# Fitting a nanobody to a bacterial DUF302 protein

This site on a bacterial DUF302 domain-containing protein poses a mixed chemical problem: a binder must accommodate a bulky tryptophan in a loop while pairing with a strand that has acidic and basic side chains nearby. Our binder is a nanobody. Nothing here is measured; every structure and outcome is a prediction.

Target sequence: MDQFFILDTPKSFEEASAALQEAVLDQGFGVLAVHDLGNTLRSKGLPFPEQCRIFEVCNPQQAAAVLSTTMALNMALPCRISIYTEAGQTRIGMIRPEAMLASLSADPSLREVARAVEASTTAIIEAAAAWPSVSTSLSG

Starting nanobody: QLQLVESGGGLVQAGGSMRLSCAASGTLLIKIAGWHRQAPGKQRELVAKIEGDEAEYDDSVKGRFTISRDNTKNTVYLQMNSLKVEDTAVYYCAAIFVGDPRKVYWGQGTQVTVSS

Numbering runs sequentially along each chain, without an antibody scheme, and swaps are always in the binder. At the start, binder I32, K49, A94 and I96 surround target W131, while the binder's CDR3 loop lies along target F5 to T9.

## CDR1, CDR2 and the target's tail

Problem: Does I32M improve complementarity with the target?

Solution: No, predicted binding is about the same. At this CDR1 position, branched isoleucine and flexible methionine both rest against target W131, so either nonpolar chain seems to serve. I32 stays.

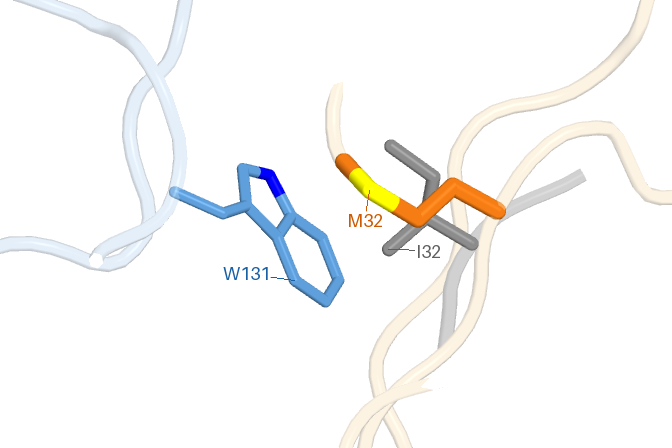
I32M beside target W131, with the old side chain gray, the new one orange and the target blue. The close-ups each come from a single predicted structure, whose polar contacts are dashed; the text follows the consensus of the predictions, so the two can differ.

Problem: Is predicted binding lost with E56N?

Solution: No, it is expected to be preserved. In CDR2, asparagine still touches target V134 but lacks glutamate's hydrogen bond to that residue's backbone. Binder L46 also gains contact with target W131. The bond may be dispensable, or its loss offset. E56 stays.

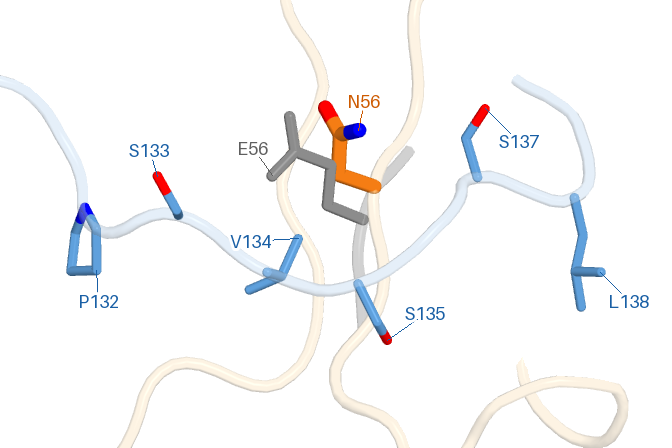
E56N among target P132, S133, V134 and S135.

Problem: Assess whether the E56L and V104Y variant is predicted to gain or lose affinity.

Solution: It is expected to lose a great deal. Beforehand, binder E56 bonds to the target's V134 backbone and binder V104 lies against target D8 and T9. The variant cannot be placed reliably on the target, so contacts cannot tell us which swap is responsible. Neither is kept.

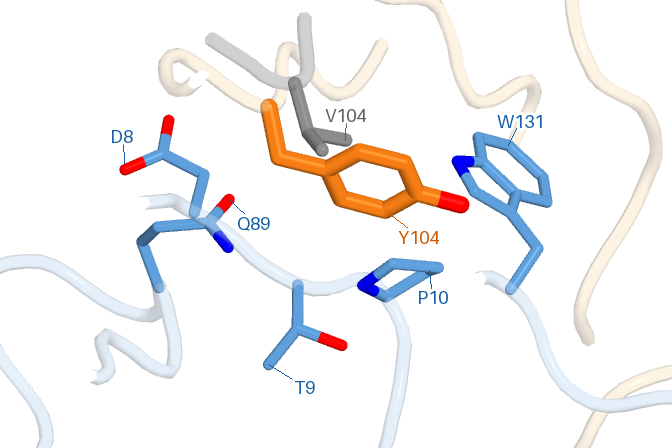
V104Y laid onto the earlier design's pose, near target D8, T9, P10, Q89 and W131.

Problem: Is modelled binding lower or higher after V104I?

Solution: Higher, in the prediction. Isoleucine keeps valine's backbone hydrogen bond to target D8 and its packing against D8 and T9, and also reaches target P10 and W131. Binder L46 meets that tryptophan too. One extra carbon probably fills space between the two target segments. V104I joins the best design so far.

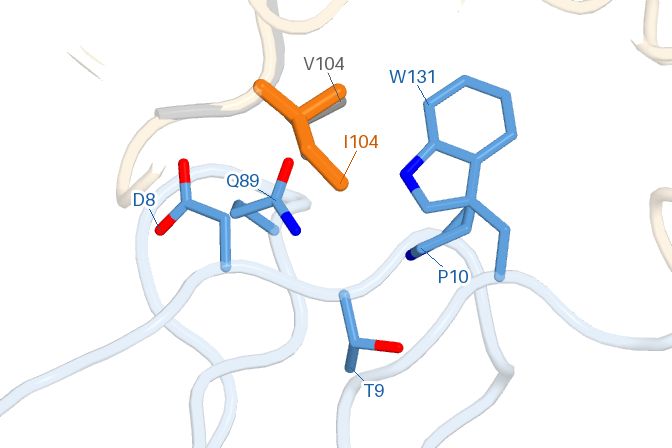
V104I with target D8, T9, P10, Q89 and W131.

Problem: Do A33V and I96L together improve the fit at the interface?

Solution: No, modelled binding is essentially unchanged. Binder position 33 in CDR1 only grazes target W131 either way, and leucine at 96 leans on the ring as its isomer does. Binder L46 and A94 lose touch with that ring at no evident net cost. Neither swap is kept.

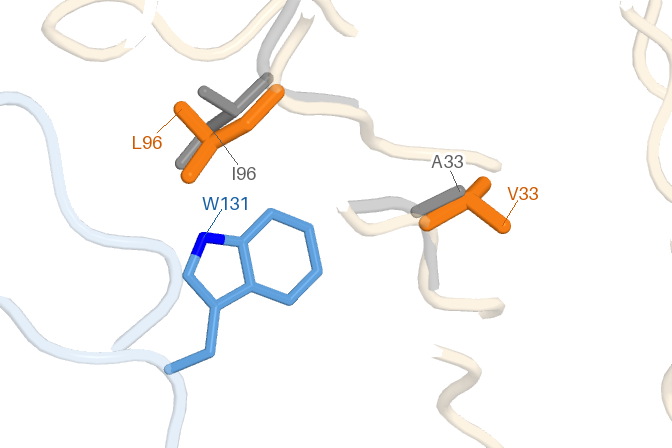
I96L and A33V around target W131.

Problem: Is computed binding lost with R102F?

Solution: Yes, predicted binding declines. Phenylalanine retains the packing against target F5 and L7 and the backbone hydrogen bond with target D8. It removes a positive charge near target R96, but also a salt bridge to target D2. Arginine seems to offer more than packing, though the bridge need not be the reason. R102 stays.

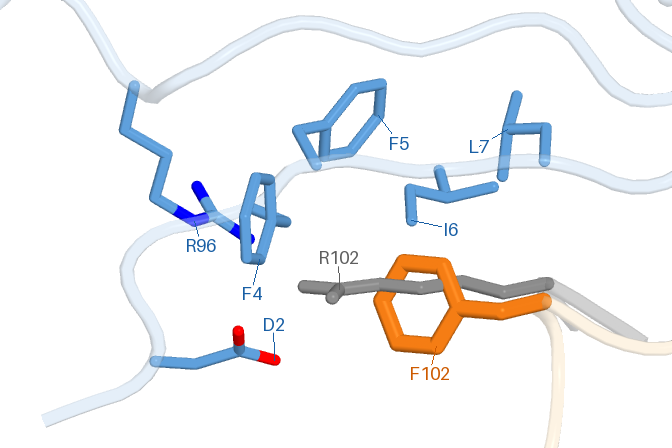
R102F near target D2, F5, L7 and R96.

Problem: Assess whether the A95M and I96V variant is predicted to gain or lose affinity.

Solution: It is predicted to gain affinity. Binder A95 skims target W131, whereas M95 has no consistent target contact. The smaller valine at 96 still meets the ring. Less bulk there may help, but the contacts do not explain the gain, and neither swap can claim it alone. Both are carried forward.

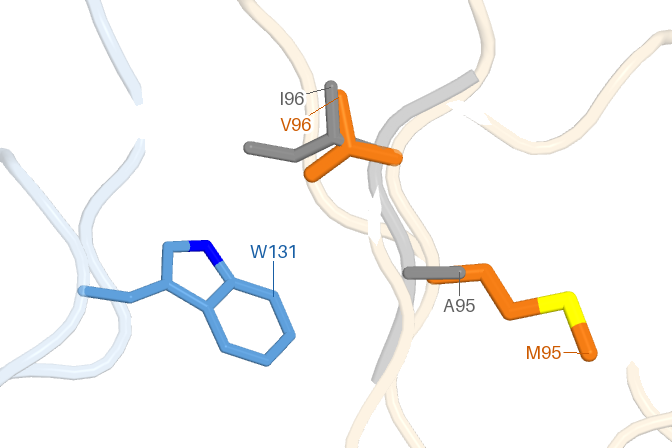
I96V and A95M with target W131.

Problem: Does K103W leave predicted binding lower or higher?

Solution: Lower, as computed. Tryptophan removes a positive charge near target R91 and adds packing against target I6 and D8. However, neighbouring binder R102 loses contact with target F5 and no longer sits near target R96. The large ring may unsettle this stretch of CDR3. K103 stays.

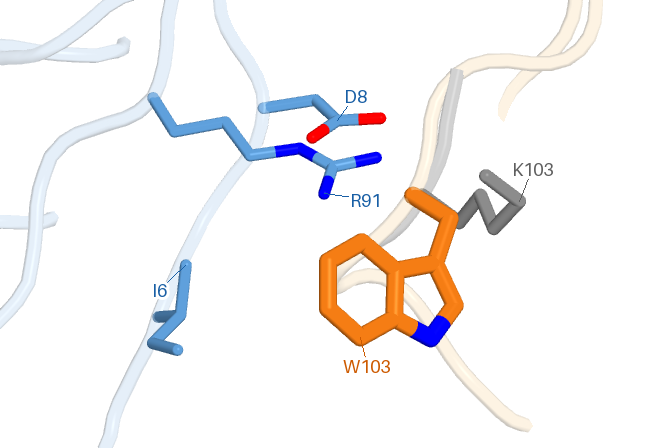
K103W beside target I6, D8 and R91.

## Around the target's indole ring

Problem: Does V96F improve complementarity with the target?

Solution: No, predicted binding worsens sharply. Both side chains touch target W131. Elsewhere, binder H36 loses contact with target P10, and binder E56 gains a hydrogen bond to target S133. These changes suggest that phenylalanine is too bulky and shifts the interface. The swap is dropped.

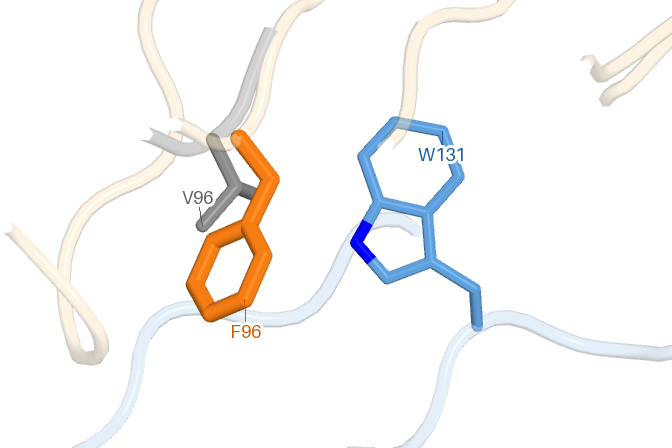
V96F next to target W131.

Problem: Is modelled binding lost with L29P and V96T?

Solution: No, a gain is predicted. Threonine is close to valine in size but carries a hydroxyl, and it trades packing against target W131 for a hydrogen bond to it. Binder H36 loses contact with target P10. In CDR1, position 29 makes no lasting target contact before or after, though proline could stiffen the loop. Either swap may contribute, and both enter the best design so far.

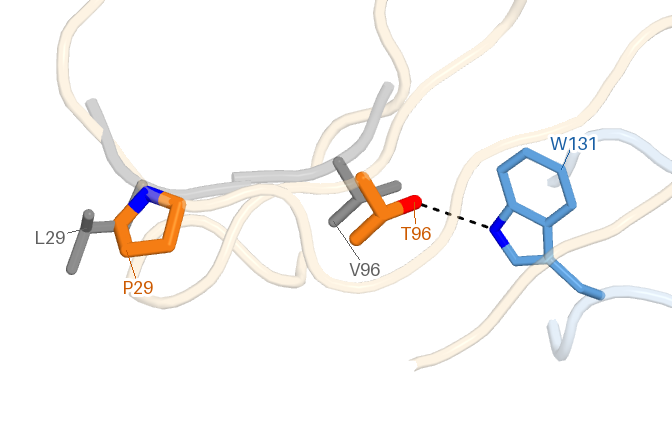
V96T and L29P with target W131.

Problem: Judge whether I32Y with K103R is expected to gain or lose affinity.

Solution: It is predicted to lose affinity. Tyrosine meets target W131 as isoleucine does. Arginine adds a salt bridge to target D8 while remaining near the positive target R91. Crowding or repulsion might outweigh the bridge, but the contacts leave the cause open. Both swaps are dropped.

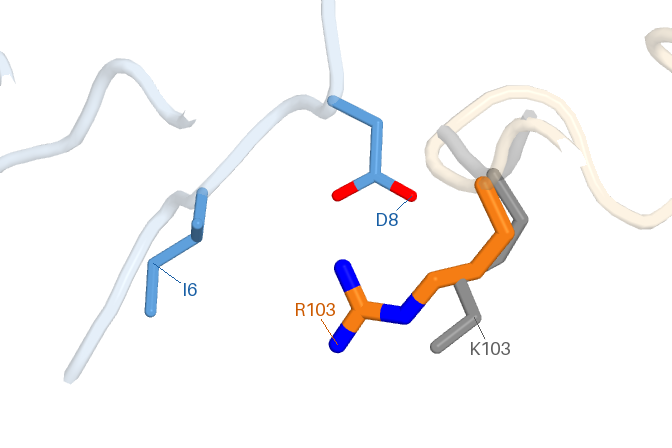
K103R beside target I6 and D8.

## Along the target's strand and tail

Problem: Is computed binding lower or higher after R102L?

Solution: It is expected to be lower. Leucine keeps the backbone bond with target D8 and the contact with target L7, but no longer reaches target F5. Removing the charge near target R96 apparently does not make up for losing arginine's length and polar tip. R102 stays.

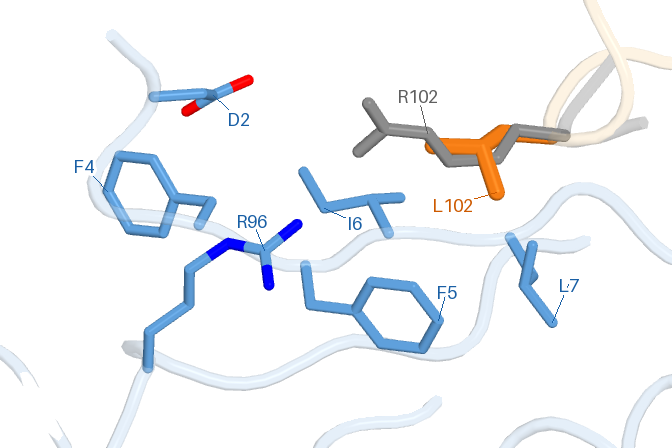
R102L near target D2, F5, L7 and R96.

Problem: Do G34A and D58N make the interface more complementary?

Solution: No, modelled binding worsens. In CDR1, alanine presses on target W131, which glycine only brushes. In CDR2, position 58 stays at the fringe of target V134. Binder T96 exchanges its hydrogen bond to the tryptophan for packing, and binder H36 and L46 lose contact with the ring. The added methyl may displace it, although this step does not isolate G34A. Neither swap is kept.

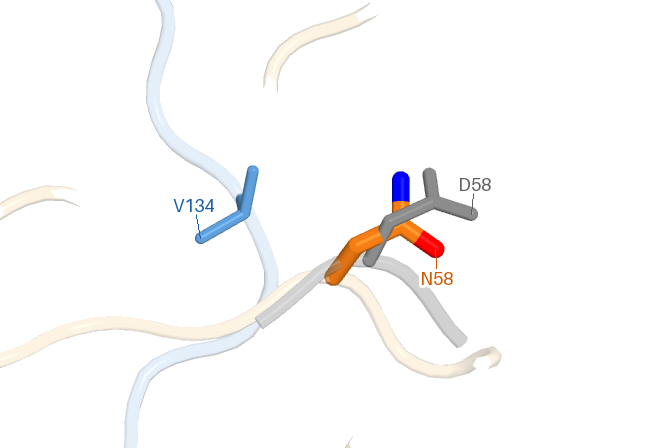
D58N beside target V134.

Problem: Is modelled binding lost with D58L and I104Y?

Solution: Yes, predicted binding falls steeply. Binder position 58 still hardly meets target V134. Tyrosine keeps isoleucine's contacts with target D8, T9, P10 and W131 and adds a hydrogen bond to the tryptophan, while binder T96 loses its own bond and simply rests against the ring. Tyrosine may be too large, which would also fit step 3, but both steps include a second swap. The pair is dropped.

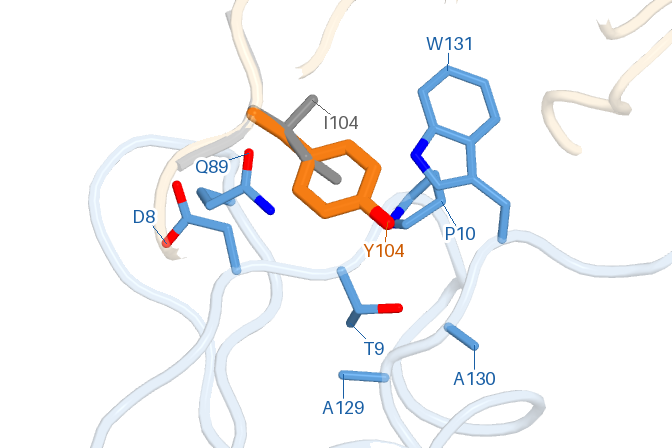
I104Y among target D8, T9, P10, Q89 and W131.

Problem: Assess whether R102F, now made in the design carrying P29, M95 and T96, is expected to gain or lose affinity.

Solution: It is again predicted to lose affinity. Contacts with target F5 and L7 and the backbone bond with target D8 persist, and the charge near target R96 disappears. Here arginine has no salt bridge to target D2 to give up, so the contacts do not explain its advantage. R102 stays.

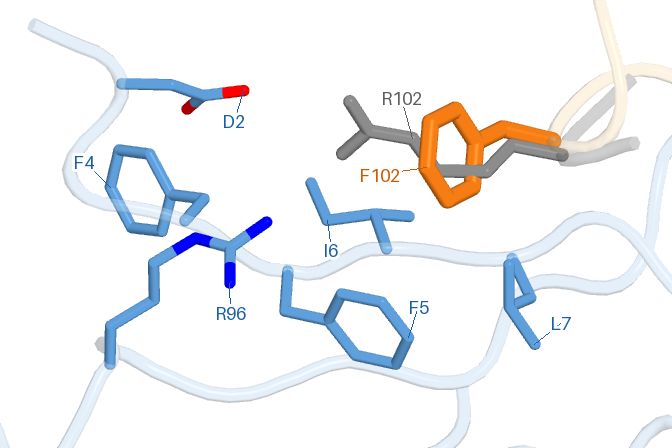
R102F with target D2, F5, L7 and R96.

## The whole interface

The best design overall comes from step 10. It differs from the start by L29P, A95M, I96T and V104I, and is predicted to bind far better, with a confidently modelled interface.

Final nanobody: QLQLVESGGGLVQAGGSMRLSCAASGTLPIKIAGWHRQAPGKQRELVAKIEGDEAEYDDSVKGRFTISRDNTKNTVYLQMNSLKVEDTAVYYCAMTFVGDPRKIYWGQGTQVTVSS

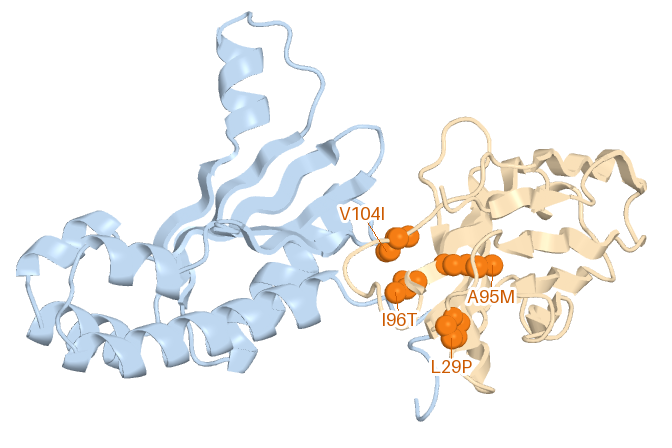
The final complex, with the target pale blue, the binder pale orange and side chains that differ from the start as orange spheres.

The predictions favor a binder that encloses target W131 without crowding it, using I32, H36, L46, K49, A94, T96 and I104. Isoleucine at binder position 104 has the clearest support, linking the tryptophan to target D8, T9 and P10. Position 96 appears to suit a small branched residue, especially hydrogen-bonding threonine, although those gains come together with A95M and L29P.

Along the strand, the predictions favor arginine at binder position 102, with backbone bonds from 102 and 104 to target D8. Binder W106 meets target P10 and Q89, while binder K49, E56 and D59 hydrogen-bond to the tail. Position 56 tolerates asparagine, and 32 tolerates methionine.

In the binder, the predictions argue against phenylalanine at 96, phenylalanine or leucine at 102 and tryptophan at 103. Paired swaps also cast doubt on tyrosine at 32 or 104 and alanine at 34. Overall, the predictions favor modest changes in size, with each new contact weighed against those its neighbours lose.